The target is the addiction module toxin RelE, from Pseudomonadota.

Target sequence: MKLIWTPEAEKDRLDVLDYIAVDDPAAALRMNRVFQLAAERAATFPMAARAGDVPGTRELIPHPHYRLVYQIKGEAVWILGIIHTARQWPPAGDGTS

Starting nanobody binder, numbered sequentially along the chain: DVQLVESGGGVVQPGGSLRLSCVASGYIVLYNLTGWYRQAPGKEREKVAHIAPFGDTNYADSAKGRFTISRDESKNTVYLQMNSLRPEDTAAYYCRALLMSNYREYWGQGTLVTVSS

Computed backbone of the complex, before any changes:
């Protein structure tokens, strides 16, 4: 399938890399490749990942600290965001509605 | 920087119609979940409808057949068209967003709908 990053997902990707690069530029480059390979895997095997917390979405965990959220729409996989897995939240809720 | 601004509430008679608007900023409505909730005095807030990324919709049983959620991507705005209004639809109506980039929820200030003769 085609692979498309939303503008918001591209911003997430850059924000994560900028955060890591403050202390370790080489680790930021490695993380960028981790995200790219995970997105390409989603485009190759779009049904393999688990259902996401929001109905219609799926999630990959390419690294212990990050999830990629995506949706299959038409002939494309759309990367919608990158979420930090250790972050505490208000309950998402909409996955159960 | 996420803001949701509701408008379009008011007083109507039973059987009337209103269209609520939620103007969003700080996120793109097409790629995120936006919905409408309501709270009547003394009751818990309840879901009315949502529109998911790319436009799939979901409605509470109380809204099906009478209310329609939609969006205008060019204005980054989500609407709730409310038809055949009943006194039990009287509530404060709130726009809610759930962002795919952080799984955080954001709420508007609410707009009041009163259905009475």
């Amino acid at each position: 399938m085609k692979l498309i990053w939303t503008p918001e997902a591209e911003k997430d990707r850059l924000d994560v890399l900028d955060y890591i690069a403050v202390d370790d530029p080489a680790a930021a480059l490695r993380m960028n490749r981790v995200f790219q390979l995970a997105a390409e895997r989603a485009a190759t095997f779009p049904m393999a990942a688990r259902a996401g917390d929001v109905p219609g979405t799926r999630e990959l965990i390419p690294h212990p600290h990050y999830r990629l959220v995506y949706q299959i729409k038409g002939e494309a996989v759309w990367i919608l965001g990158i979420i930090h897995t250790a972050r505490q939240w208000p309950p998402a809720g909409d996955g159960t509605s | 920087d996420v803001q949701l601004v509701e408008s379009g509430g008011g007083v109507v008679q039973p059987g009337g119609s209103l269209r609520l608007s939620c103007v969003a900023s700080g996120y793109i409505v097409l790629y995120n979940l936006t919905g409408w909730y309501r709270q009547a005095p003394g009751k818990e807030r309840e879901k009315v409808a949502h529109i998911a990324p790319f436009g799939d919709t979901n409605y509470a049983d109380s809204a099906k057949g009478r209310f329609t959620i939609s969006r205008d991507e060019s204005k980054n705005t989500v609407y709730l068209q409310m038809n055949s209004l009943r006194p039990e639809d009287t509530a404060a109506y709130y726009c809610r967003a759930l962002l795919m980039s952080n799984y955080r929820e954001y709420w508007g200030q609410g707009t009041l709908v009163t259905v009475s003769s």

Every structure and binding outcome here is computed rather than measured.

## Round 1: N58E

The binder's Asn58, in CDR2, makes no lasting contact with the target. Does N58E gain or lose affinity against the baseline, the starting design?

Prediction: Neither; affinity is about the same. Glu58 also finds no stable partner, which probably explains the indifference. The baseline stays.

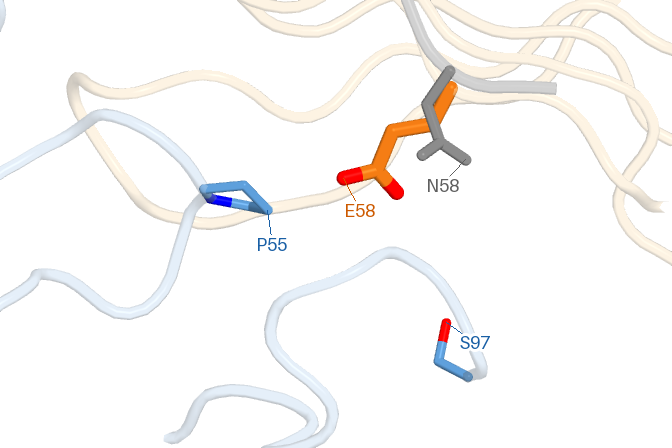
N58E near target Pro55 and Ser97, with the old side chain gray, the new one orange and target residues blue. Throughout, dashed lines are the polar contacts of just the one model drawn; only those that persist from model to model count as bonds in the text.

## Round 2: L33W and M100I

The binder's Leu33 (CDR1) grazes target Val54, and its Met100 (CDR3) rests against target Val54 and Leu80. How does the binder fare with L33W and M100I?

Prediction: It probably falls far below the baseline, and no reliable binding position emerges. Bulky tryptophan or branched isoleucine may crowd this hydrophobic patch, but their effects cannot be separated. Both edits are dropped.

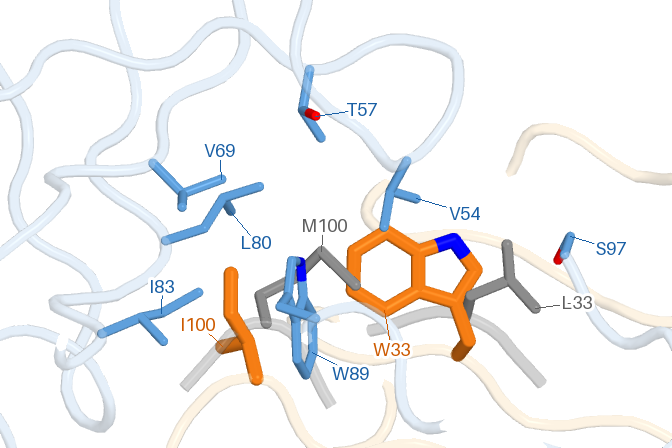
L33W and M100I with target Val54, Val69 and Leu80.

## Round 3: Y103S

The binder's Tyr103, in CDR3, lies against target Asp53, Val69, Ile83 and Trp89 and hydrogen-bonds to Glu59. Does the binder bind better with Y103S?

Prediction: No, far worse, with its placement uncertain. Serine keeps a hydroxyl but probably can neither fill the ring's space nor reach Glu59. Tyr103 stays.

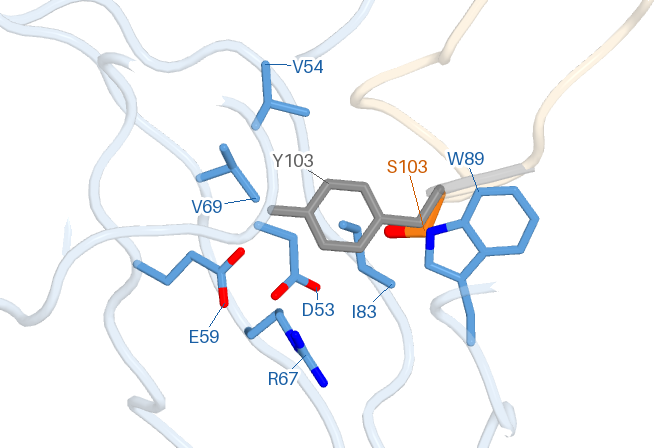
Y103S with target Asp53, Glu59, Val69, Ile83 and Trp89.

## Round 4: N32Y

The binder's Asn32, in CDR1, hydrogen-bonds to Glu8 on a target helix. Is binding tighter, looser or the same with N32Y?

Prediction: Much looser, and the complex cannot be modelled reliably. Tyrosine can donate a hydrogen bond too, but is probably too long to do so where the compact amide does. Asn32 stays.

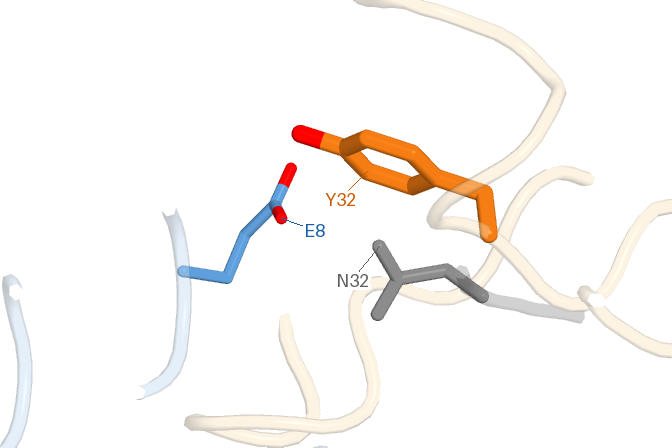
N32Y beside target Glu8.

## Round 5: Y103E

The binder's Tyr103 pairs with target Glu59 and sits among Asp53, Val69, Ile83 and Trp89. Does Y103E weaken the binder's hold?

Prediction: Yes, the hold is greatly reduced, with no dependable fit. Glutamate removes the ring and brings negative charge toward target Asp53 and Glu59, which probably repel it. The edit is dropped.

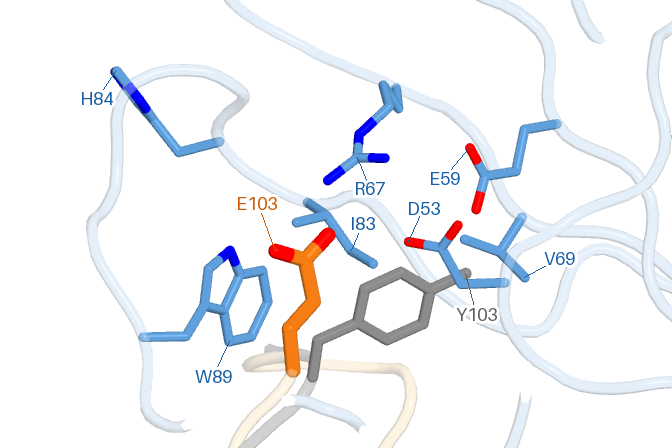
Y103E laid onto the earlier design's pose, with target Asp53, Glu59, Val69 and Ile83.

## Round 6: I28V and F54E

The binder's Ile28 (CDR1) leans on target Glu8 and hydrogen-bonds to it through the backbone. Its Phe54 (CDR2) covers target strand residues Gln71, Lys73, Trp78 and Leu80. Do I28V and F54E gain or lose affinity?

Prediction: They lose a great deal, leaving the binding position unresolved. Replacing a ring with a charge beside Trp78 and Leu80 is a plausible cause, though the shorter valine may contribute. Neither is kept.

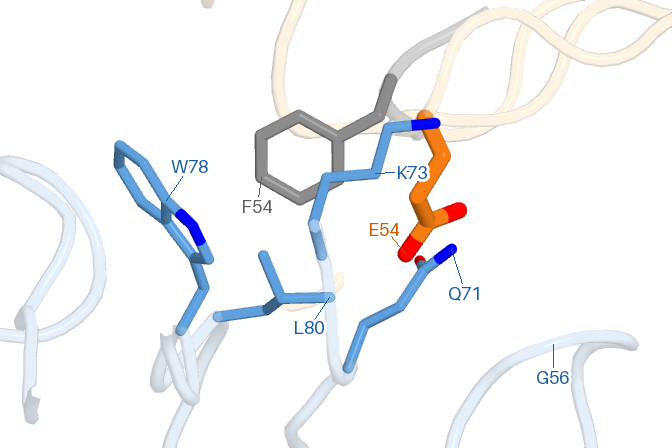
F54E laid onto the earlier design's pose, with target Gln71, Lys73, Trp78 and Leu80.

## Round 7: Y31A and L98F

The binder's Tyr31 (CDR1) rests on target Thr6 and Trp78, while its Leu98 (CDR3) just brushes target Val54. How do Y31A and L98F compare with the baseline?

Prediction: They probably perform far worse, and no convincing complex forms. Alanine may leave a gap beside Trp78, or phenylalanine may crowd CDR3. Both are dropped.

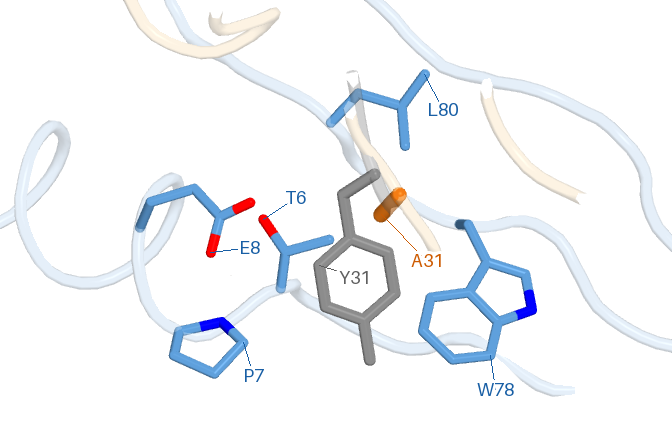
Y31A with target Thr6, Trp78 and Leu80.

## Round 8: I28T and M100L

The binder's Ile28 meets target Glu8, and its Met100 meets target Val54 and Leu80. Is binding better with I28T and M100L?

Prediction: No, much worse, with no trustworthy placement. Threonine offers less nonpolar surface and leucine changes the side chain's shape, so either could spoil the fit. The baseline stays.

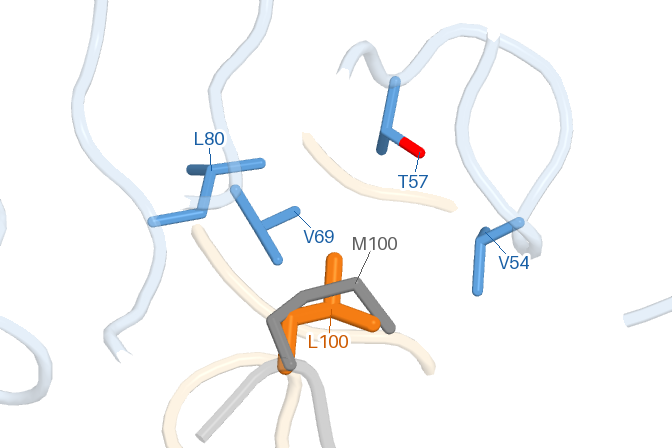
M100L with target Val54, Thr57, Val69 and Leu80.

## Round 9: Y31K and S101G

The binder's Tyr31 contacts target Thr6 and Trp78. Its Ser101 (CDR3) skims target Asp12, Gly81, Ile82 and Ile83. Do Y31K and S101G make binding tighter, looser or the same?

Prediction: Far looser, and the orientation is uncertain. Lysine lacks the flat ring and glycine may slacken CDR3, but neither can be singled out. Both are dropped.

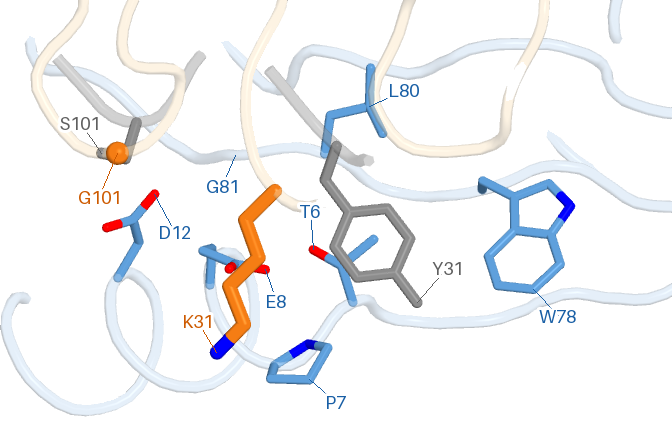
Y31K and S101G with target Thr6, Asp12, Trp78 and Gly81.

## Round 10: M100L

The binder's Met100 nestles against target Val54 and Leu80. Does M100L by itself weaken the hold?

Prediction: Yes, the hold is reduced, and the placement is unreliable. Both residues are hydrophobic, so shape probably matters: flexible, unbranched methionine may settle where forked leucine cannot. Met100 stays.

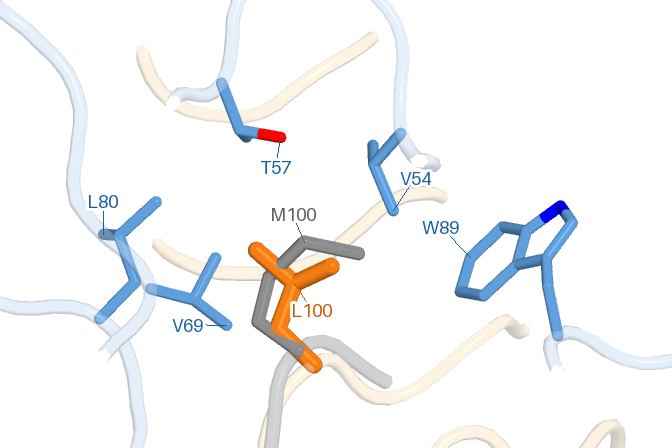
M100L with target Val54, Val69, Leu80 and Trp89.

## Round 11: N102F

The binder's Asn102, in CDR3, makes only glancing contact with target Ile83. Does N102F gain or lose affinity?

Prediction: It gains a great deal. Phe102 lies against target Asp12, Val16, Ile82, Ile83 and His84, and its backbone hydrogen-bonds to that of Ile82. The binder's Ser101 now hydrogen-bonds to target Asp12, and its Arg104 no longer sits near the like-charged target Arg87. The ring probably anchors CDR3 by filling a largely nonpolar space between helix and strand. This becomes the baseline.

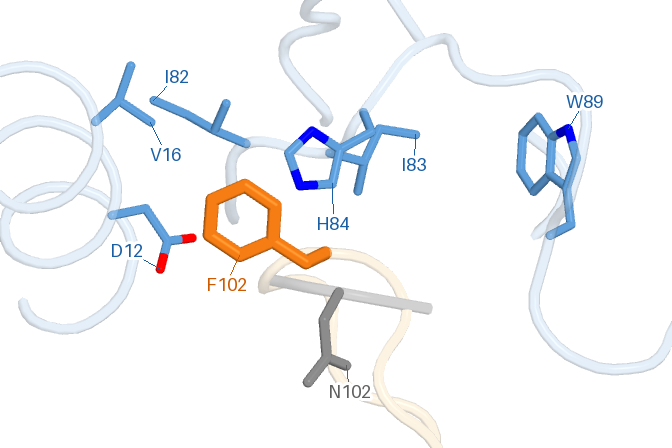
N102F with target Asp12, Val16, Ile82, Ile83 and His84.

## Round 12: A52Y

The binder's Ala52, in CDR2, lightly touches Pro55 in a target loop. How does A52Y compare with the baseline?

Prediction: It probably performs far worse, with no settled binding position. The large ring may not be accommodated in this design, but the contacts do not show why. The baseline stays.

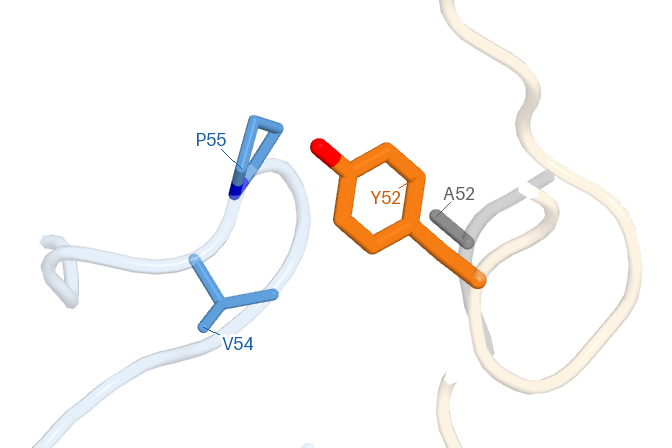
A52Y beside target Val54 and Pro55.

## Round 13: F102K

The binder's Phe102 contacts target Asp12, Val16, Ile82, Ile83 and His84, with a backbone hydrogen bond to Ile82. Is binding better with F102K?

Prediction: No, far worse, and the fit is unresolved. Lysine could in principle pair with Asp12, but a charged chain probably substitutes poorly for a ring beside Val16 and Ile82. Phe102 stays.

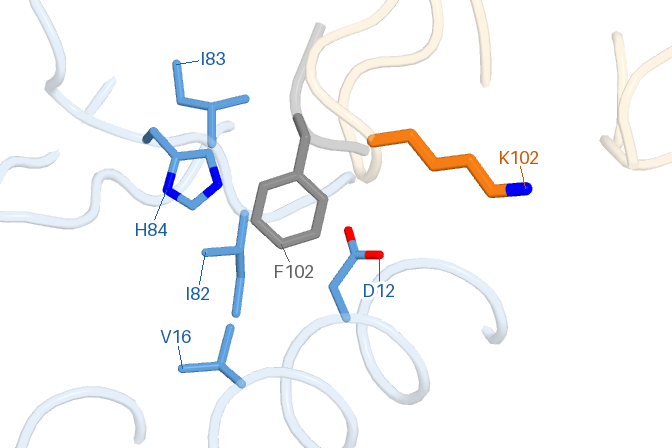
F102K laid onto the earlier design's pose, with target Asp12, Val16 and Ile82.

## Round 14: F102L and Y103I

The binder's Phe102 sits between the target's Asp12 helix and Ile82 strand. Its Tyr103 touches target Val69, Ile83 and Trp89 and hydrogen-bonds to Glu59. Tighter, looser or the same with F102L and Y103I?

Prediction: Much looser, without a credible arrangement. Both rings go, along with the hydroxyl that reaches Glu59, so hydrophobicity alone seems insufficient for the pair. Neither edit is kept.

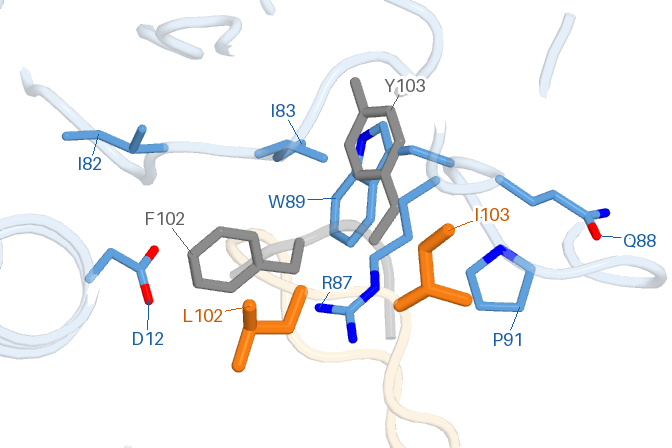
F102L and Y103I with target Asp12, Ile82, Ile83 and Trp89.

## Round 15: N58E and L98T

The binder's Asn58 has no regular target partner, and its Leu98 now rests on target Pro90. Do N58E and L98T weaken the hold?

Prediction: No, the hold becomes firmer. Glu58 grazes target Pro55, while Thr98 makes no lasting contact. The binder's Phe102 trades target His84 for Trp89, and its Tyr103 trades Trp89 for Asp53. The smaller threonine may let CDR3 resettle, since N58E alone was neutral earlier, but L98T is not tested alone. Both edits join the baseline.

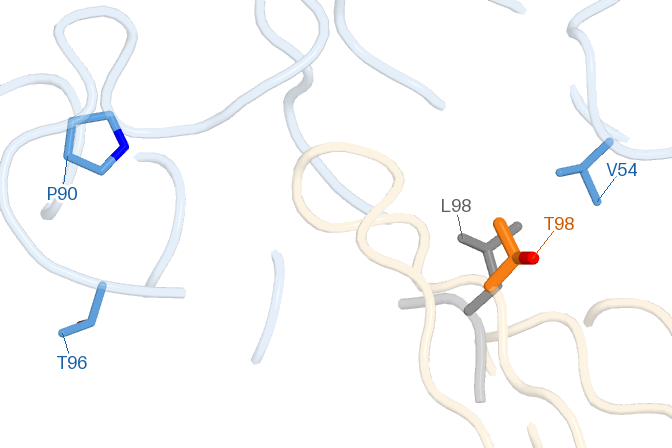
L98T with target Val54, Pro90 and Thr96.

## Round 16: A52Y

The binder's Ala52 brushes target Pro55. Does A52Y gain or lose affinity in the baseline carrying N58E and L98T?

Prediction: It gains affinity. Tyr52 lies against target Val54 and Pro55, while the binder's Leu33 and Pro53 lose contact with Val54. The ring probably covers this nonpolar loop better. The contrast with round 12 suggests that N58E, L98T or both let it fit, though the contacts do not show how. A52Y joins the baseline.

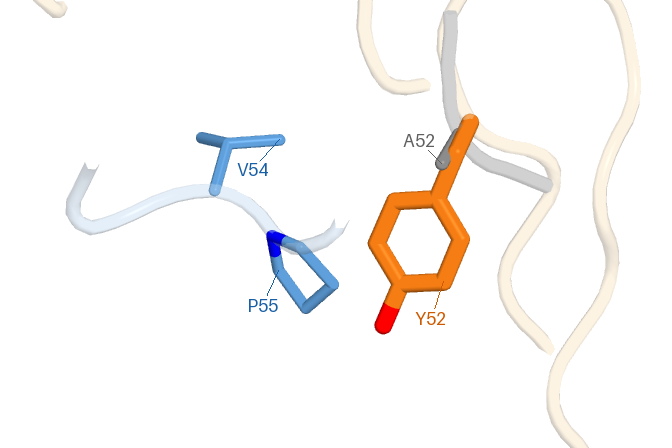
A52Y with target Val54 and Pro55.

## Round 17: Y103R

The binder's Tyr103 now touches target Asp53, Val69, Ile83 and Arg87, and still hydrogen-bonds to Glu59. How does Y103R compare with the baseline?

Prediction: It probably performs far worse. Arg103 forms a salt bridge with Glu59 and touches Ile83, but loses the other contacts. The binder's Phe102 loses target Asp12 and Val16 and its backbone bond to Ile82. New contacts from binder Ile28 to target Pro7 and from Phe102 to target Pro90 do not compensate. The tyrosine ring probably helps seat its neighbor. Tyr103 stays.

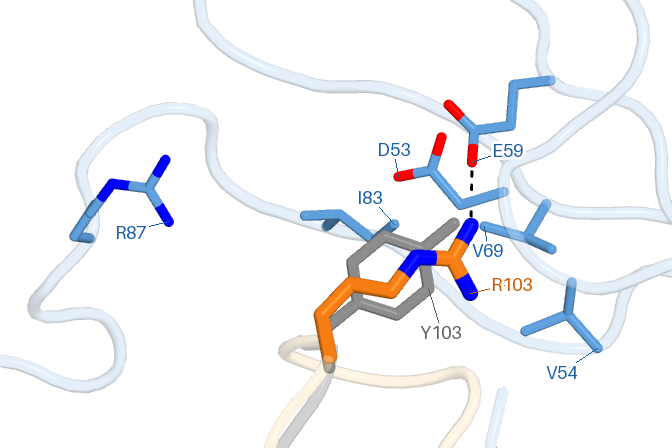
Y103R with target Asp53, Glu59, Val69, Ile83 and Arg87.

## Round 18: Y31Q

The binder's Tyr31 lies against target Thr6, Trp78 and Leu80. Is binding better with Y31Q?

Prediction: No, far worse, and the binder cannot be placed reliably. Polar glutamine probably cannot replace the ring against Trp78 and Leu80, which also fits the paired alanine and lysine results. Tyr31 stays.

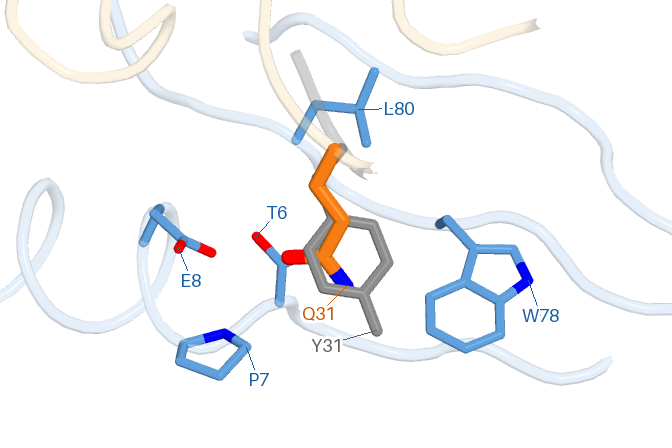
Y31Q with target Thr6, Trp78 and Leu80.

## What the target favors

The best design comes from round 16 and carries A52Y, N58E, L98T and N102F. It is predicted to bind far better than the start, with a confidently modelled interface.

Final sequence: DVQLVESGGGVVQPGGSLRLSCVASGYIVLYNLTGWYRQAPGKEREKVAHIYPFGDTEYADSAKGRFTISRDESKNTVYLQMNSLRPEDTAAYYCRATLMSFYREYWGQGTLVTVSS

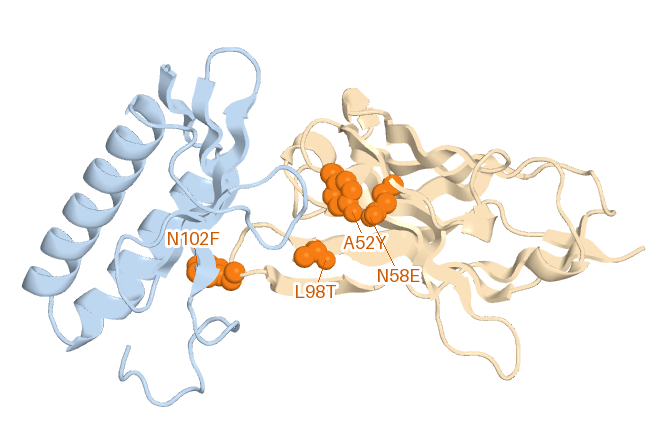
The final complex, with the target pale blue, the binder pale orange and side chains that differ from the start as orange spheres.

In the binder's CDR3, the predictions favor phenylalanine at 102, against target Val16, Ile82 and Ile83, and tyrosine at 103, combining a ring with a hydrogen bond to target Glu59. Flexible methionine suits position 100, beside target Val54, Val69 and Leu80, and Ser101 supplies a hydrogen bond to target Asp12.

In CDR1 and CDR2, they favor an aromatic ring at 31 over target Trp78 and Leu80, and compact asparagine at 32 for target Glu8. Ile28, Pro53 and Phe54 also carry the interface, though none is edited alone. Tyrosine at 52 is favored over target Val54 and Pro55 only in the design with Glu58 and Thr98.

The predictions argue against replacing the interface rings with small, polar or charged side chains, even when a salt bridge is on offer, and against adding bulk at binder position 32 or branching at 100.